The starting design is a nanobody modeled against a PemK/MazF family toxin from a type II toxin-antitoxin system of Actinomycetota.

Target sequence: MNRGDVYSIILPQNAGHEISGKRFAVILQSDAFLPRSVVIIAPTSQSARPIVLRPQIEIGGDITRVVLDQVRAVSIDRLKDHIGTIEVHEQWAIDDAIRALFGLN

Starting nanobody: QVQLVESGGGLVQPGGSLRLSCAASGFTVSLYPMYWVRQAPGKGPEWLSHMGPLSGFTKYTDSVKGRFTISRDNAKNTLYLQMNSLKPDDTAVYYCVATIVTESIKYYWGQGTQVTVSS

In silico complex, binder last:
Amino acid sequence: MNRGDVYSIILPQNAGHEISGKRFAVILQSDAFLPRSVVIIAPTSQSARPIVLRPQIEIGGDITRVVLDQVRAVSIDRLKDHIGTIEVHEQWAIDDAIRALFGLN
Amino acid sequence: QVQLVESGGGLVQPGGSLRLSCAASGFTVSLYPMYWVRQAPGKGPEWLSHMGPLSGFTKYTDSVKGRFTISRDNAKNTLYLQMNSLKPDDTAVYYCVATIVTESIKYYWGQGTQVTVSS
């Protein structure tokens, strides 16, 4: 498991507008802190509105968005199948969005 | 509307240097993610370098790190790639790429400029 790996995930249902159910998750946690029992991820959504905090990636030929405004920590047990790893330019777009989200520029 | 025009390619000997330019119009280069990408014959695209919006944080692939430098001139709305210590393996068409968010997220590519490193 490395930063930028994509896993299938089942996120808990809740009353809010948070992403839930069957999704993909992009590993955001640094390789220096992997593996852990709890892992920091961003969920994906094809229906998410395109904003700078939701970089575009391609999974299995399908376009989706990494929803960085809903970053969360999950138990590693929620990560099911390893689907693949994002491309380097997708990682760079995610890095930009993380810097913007946390005001680190 | 959005246009990216690369220039500065050419024939250079191994160990030589070139500076590529990407003149942008229809958007402000400092507000959007910018990239340099190259494609050698018979190979897929290789994303070489990135400049982030605003602060202009830079990234490089290992194959070019220390040899290539991405920069921009906001007054001229232009992105640059300074290429030093060129090798025959650097021979490719070089593209400037921008990610622009409007009603969707789109990648805009220039026409490319040829770089040939001949020994």

Residues are numbered sequentially along each chain, not by an antibody convention. The nanobody sits mainly on a helical face of the target. Its Y35 (CDR1), W47 and T61 (framework) and Y107 (CDR3) gather around target H89 and W92. In CDR2, H50 and P53 meet target D96, F57 lies against target R99, and K59 rests on target W92 while pairing with target D95. CDR3 residue I105 reaches target P50 and Q56.

All structures and binding effects here are computed estimates, and none has been tested experimentally. Each variant edits the template, meaning the best nanobody so far.

## Variant 1: P33Y, Y35N, F57M

With P33Y and Y35N in CDR1 and F57M in CDR2, the complex is predicted to be more loosely bound. The edits remove the rings lying against target H89, W92 and R99 and add bulk near target D96. The variant has no reliable pose, so its contacts cannot explain the loss. The template stands.

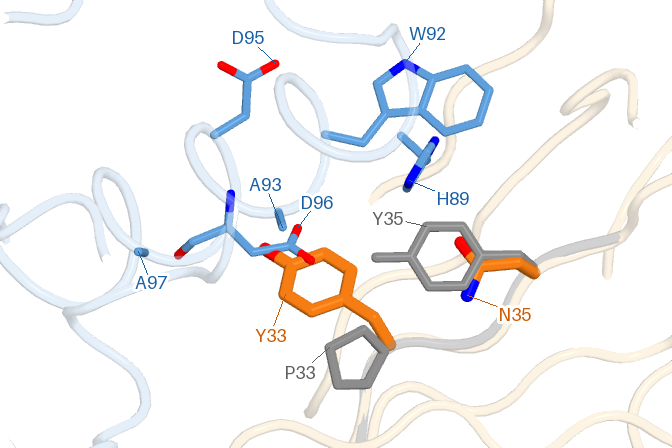
P33Y and Y35N are overlaid on the earlier pose near target H89, W92 and D96, with old side chains gray, new ones orange and target residues blue. Only one of the repeated predictions is pictured each time, with dashes for its possible hydrogen bonds; the discussion ignores those that don't recur across predictions.

## Variant 2: P53A, S104D, K106S

For P53A in CDR2 with S104D and K106S in CDR3, the prediction is improved binding. Proline only packed against target D96, whereas alanine, which has a backbone NH, forms a backbone hydrogen bond to it. Binder S55 also gains a bond to that aspartate as H50 loses one. Binder D104 has no lasting contact, and S106 grazes target Q56. No edit can be credited alone, and all three enter the template.

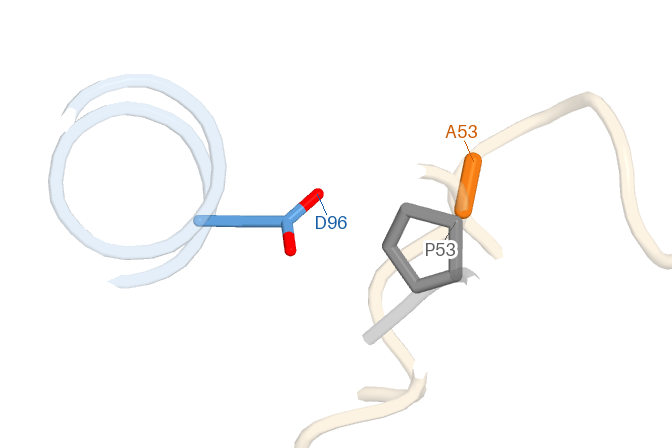
P53A is shown beside target D96.

## Variant 3: L54W, G56K, K59I

Relative to the template, the CDR2 edits L54W, G56K and K59I leave the predicted association about the same. Tryptophan packs against target V52 and A100, where leucine made little contact. The new lysine brushes target N105, and isoleucine keeps the contact with target W92. Binder S55 loses its bond to target D96, so gains and losses may cancel. The edits are not kept.

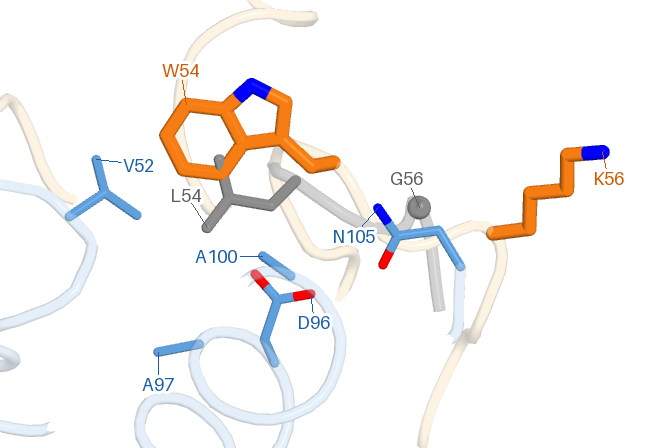
L54W and G56K are shown near target V52, A100 and N105.

## Variant 4: Y32N, L54F, S55G

Y32N in CDR1 with L54F and S55G in CDR2 gives better predicted binding. Phenylalanine settles against target V52 and A100, a nonpolar patch suited to a broad ring. Glycine gives up serine's contacts with target D96 and R99, and binder position 32 stays clear of the target. The ring is a plausible contributor, though this variant does not isolate it. All three edits carry forward.

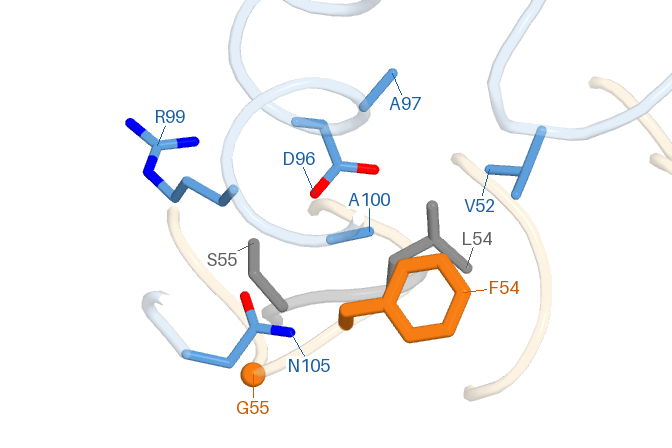
L54F and S55G are shown near target V52, D96, R99 and A100.

## Variant 5: I105P

With I105P in CDR3, the modeled complex seems more tightly bound. Proline barely reaches target Q56, and isoleucine's contacts were also light. Around it, however, the backbones of binder V101 and E103 and the side chain of S106 gain hydrogen bonds to target R65. Proline restricts backbone rotation and may hold the loop in a shape that fits this arginine. The edit joins the template.

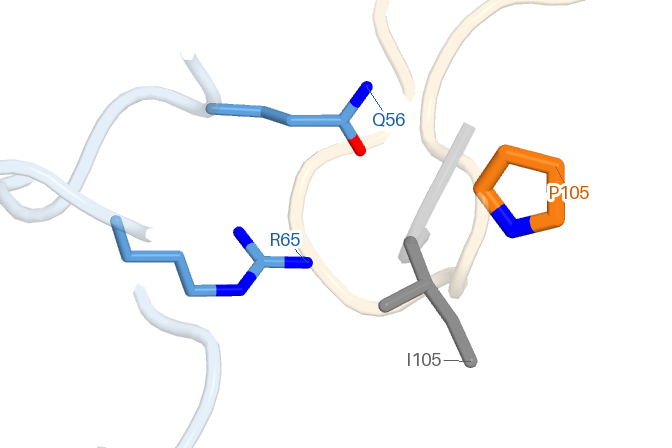
I105P is shown with target Q56 and R65.

## Variant 6: Y35L, F54M, P105L

For Y35L, F54M and P105L, one in each CDR, the prediction is weakened binding. Leucine at 35 only grazes target H89 and W92, methionine loses the packing on target V52, D96 and A100, and leucine at 105 makes no lasting contact. Any of these could contribute. The template is retained.

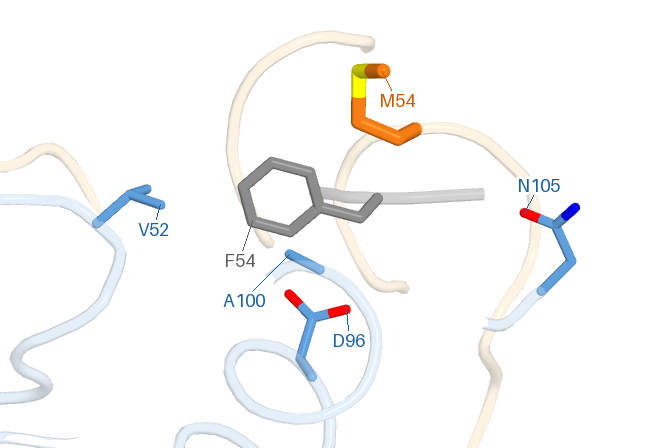
F54M is shown near target V52, D96 and A100.

## Variant 7: F54Y

Relative to the template, F54Y makes little difference to the predicted association. Tyrosine keeps the packing on target V52 and A100 and trades target D96 for N105. The ring appears to do the work, with no evident benefit from the hydroxyl. Phenylalanine stays.

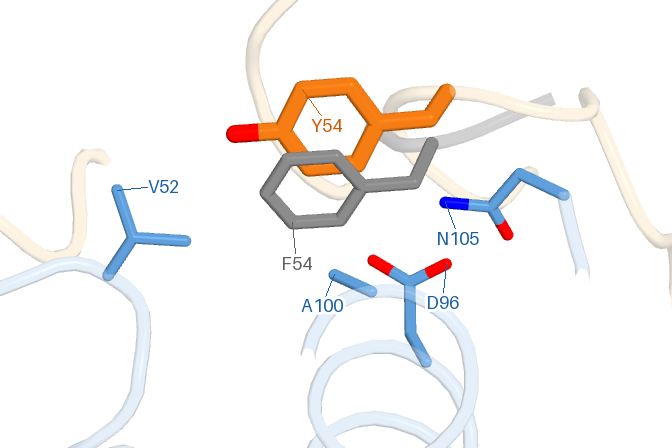
F54Y is shown with target V52, D96, A100 and N105.

## Variant 8: Y35R

Y35R gives far poorer predicted binding. Arginine hydrogen-bonds to the backbone of target H89 but loses tyrosine's packing against H89 and W92. A flexible, charged side chain is probably a poor substitute beside these two rings. Tyrosine stays.

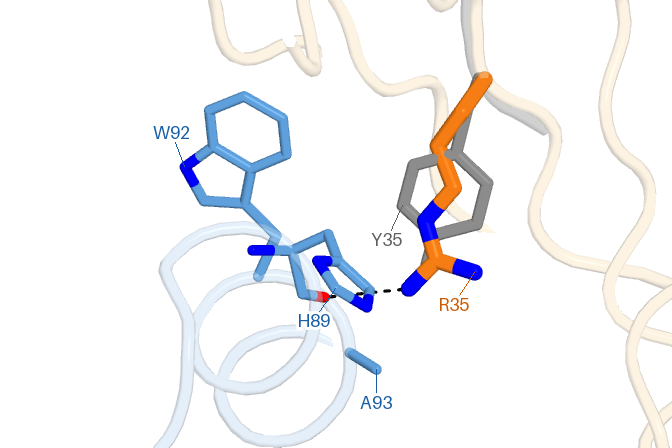
Y35R is shown beside target H89 and W92.

## Variant 9: Y35D

With Y35D, the complex is expected to be much more loosely bound. The short aspartate scarcely reaches target W92, and binder A53 loses its backbone bond to target D96. Since both charges fare badly, this position seems to need tyrosine's broad, uncharged surface. The template is unchanged.

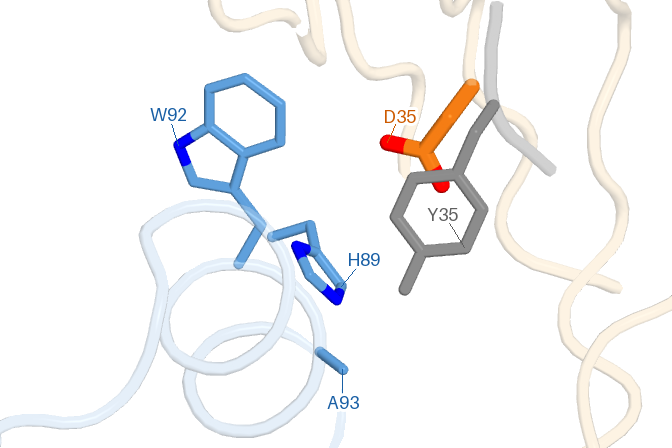
Y35D is shown beside target H89 and W92.

## Variant 10: G52H, F54H, K59I

For the CDR2 edits G52H, F54H and K59I, the prediction is greatly weakened binding. The template has a glycine close to target D96, phenylalanine on the nonpolar patch and lysine against target W92. Histidine might crowd the first site or be too polar for the second, but no dependable pose emerges to test either idea. None is kept.

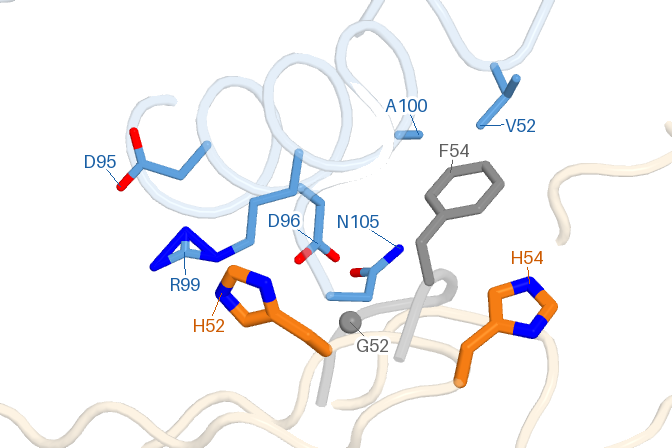
G52H and F54H are shown near target V52, D96 and A100.

## Variant 11: F54I, E103Y, Y107L

Relative to the template, F54I with the CDR3 edits E103Y and Y107L weakens the predicted association. Isoleucine keeps only target A100 among phenylalanine's partners, and leucine loses light contacts with target H89 and E90. Tyrosine at 103 preserves the bond to target R65, as a backbone interaction allows, but binder S106 loses its own. The effects cannot be separated, and the template stands.

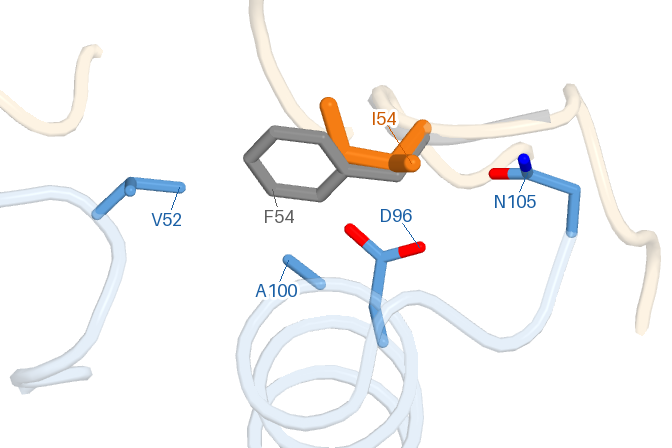
F54I is shown near target V52, D96 and A100.

## Variant 12: F54L

F54L gives poorer predicted binding. Leucine retains target V52 but loses D96 and A100, and several CDR3 bonds to target Q56 and R65 disappear. This single reversal supports a role for the ring in variant 4, suggesting that hydrophobicity alone is not enough. Phenylalanine remains.

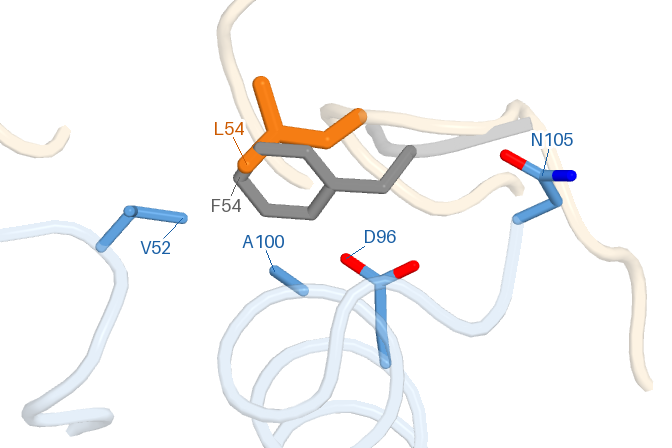
F54L is shown with target V52, D96 and A100.

## Variant 13: S106R

With S106R in CDR3, the modeled complex seems about as tightly bound. Arginine loses serine's side-chain bonds to target Q56 and R65 but keeps the backbone bond to Q56. New packing by binder F54 and P105 may compensate. Serine stays.

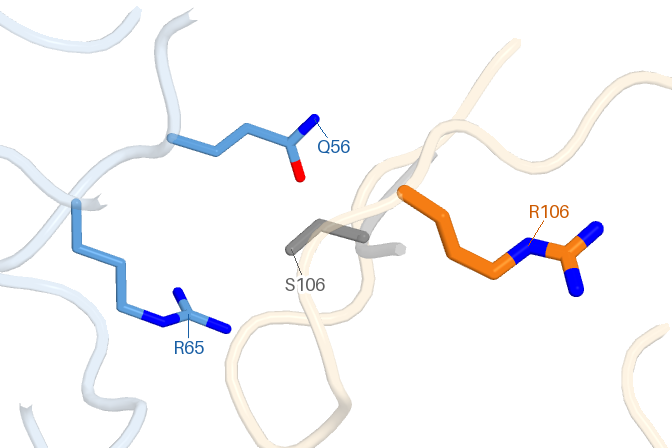
S106R is shown with target Q56 and R65.

## Variant 14: T99L

For T99L in CDR3, the prediction is improved binding. Threonine had no lasting target contact, while leucine just reaches target A93, and binder F54 gains a backbone bond to target D96. The nonpolar side chain may help seat the loops, although so light a contact explains little. Leucine enters the template.

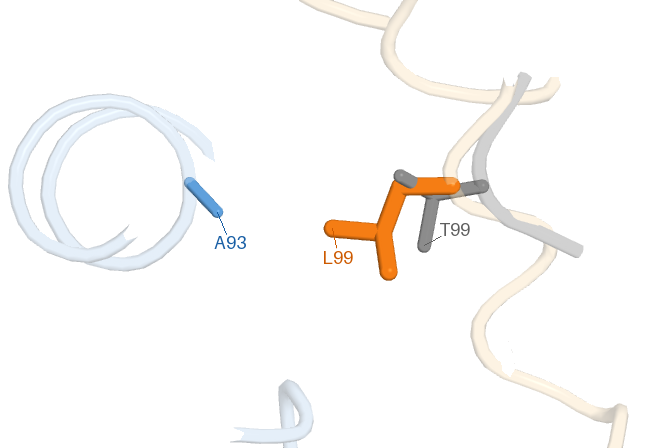
T99L is shown near target A93.

## Variant 15: S106K

Relative to the template, S106K sharply weakens the predicted association. Lysine only brushes target Q56 and loses all of serine's hydrogen bonds to Q56 and R65. Charge alone is an unlikely cause, because arginine was tolerated on the previous template. The difference may be the backbone bond to target Q56, which arginine kept. Serine is retained.

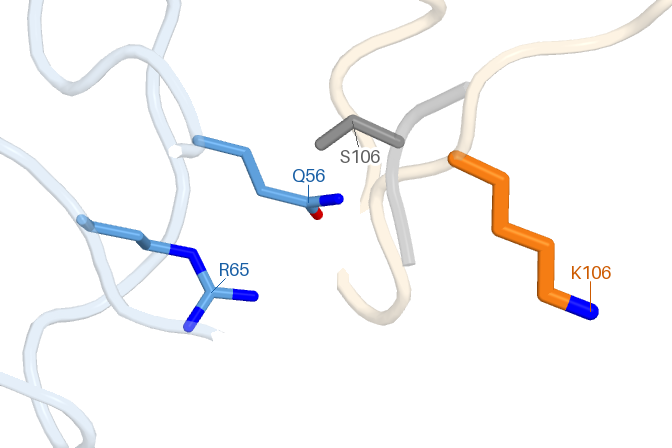
S106K is shown with target Q56 and R65.

## Variant 16: F57Y

F57Y in CDR2 leaves predicted binding essentially unaffected. Both rings lie against target R99. Tyrosine adds a hydrogen bond to the backbone of target L104 but gives up packing on target N105, apparently an even exchange. Phenylalanine stays.

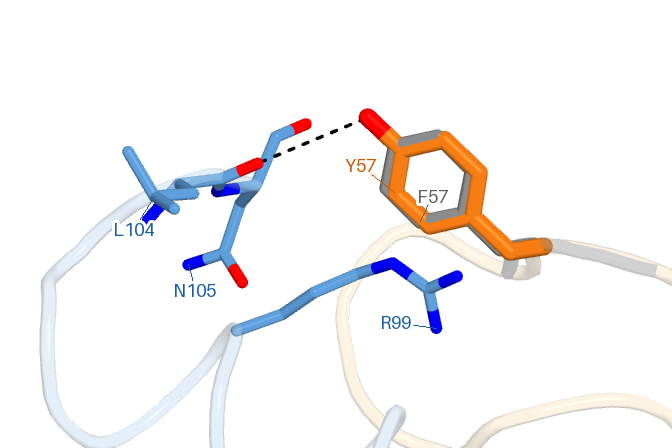
F57Y is shown with target R99, L104 and N105.

## Variant 17: L99Y

With L99Y, the complex is predicted to be more loosely bound. Tyrosine reaches target Q56, but binder V101 and E103 lose their backbone bonds to target R65, and Y35 loses its bond to target H89. The larger ring probably displaces its neighbors. Leucine remains.

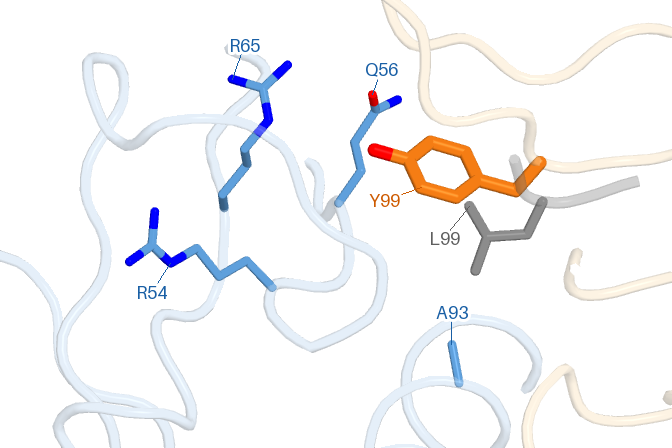
L99Y is shown among target R54, Q56, R65 and A93.

## The resulting design

The best design is variant 14, which carries Y32N, P53A, L54F, S55G, T99L, S104D, I105P and K106S. Its modeled interface is confident, and it is predicted to bind far better than the start.

Final nanobody: QVQLVESGGGLVQPGGSLRLSCAASGFTVSLNPMYWVRQAPGKGPEWLSHMGAFGGFTKYTDSVKGRFTISRDNAKNTLYLQMNSLKPDDTAVYYCVALIVTEDPSYYWGQGTQVTVSS

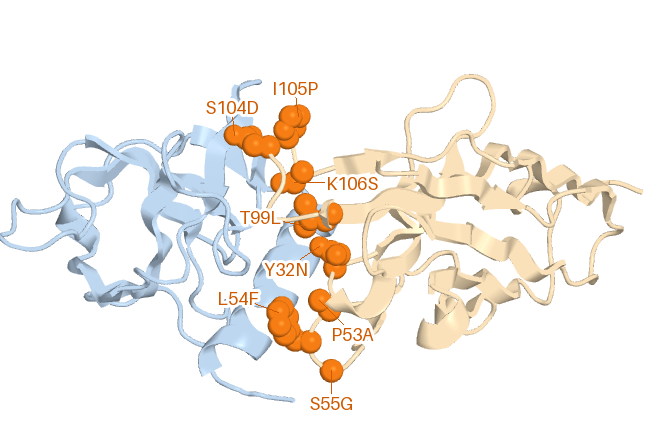
The whole complex is shown with the target pale blue, the binder pale orange and the changed side chains as orange spheres.

## What the target favors

On the helical face, the predictions favor tyrosine at binder position 35 against target H89 and W92, supported by W47, H50, K59 and Y107. They favor phenylalanine or tyrosine both at binder 54, covering target V52 and A100, and at 57, against target R99. Alanine at binder 53 allows a backbone bond to target D96.

At target Q56 and R65, the models favor a CDR3 shaped for hydrogen bonding, much of it through the backbone. Proline at binder 105, serine at 106 and a medium-sized nonpolar leucine at 99 suit this arrangement. The substitutions to avoid, by these predictions, are a charge at 35, an aliphatic replacement for the ring at 54, lysine at 106 and tyrosine at 99.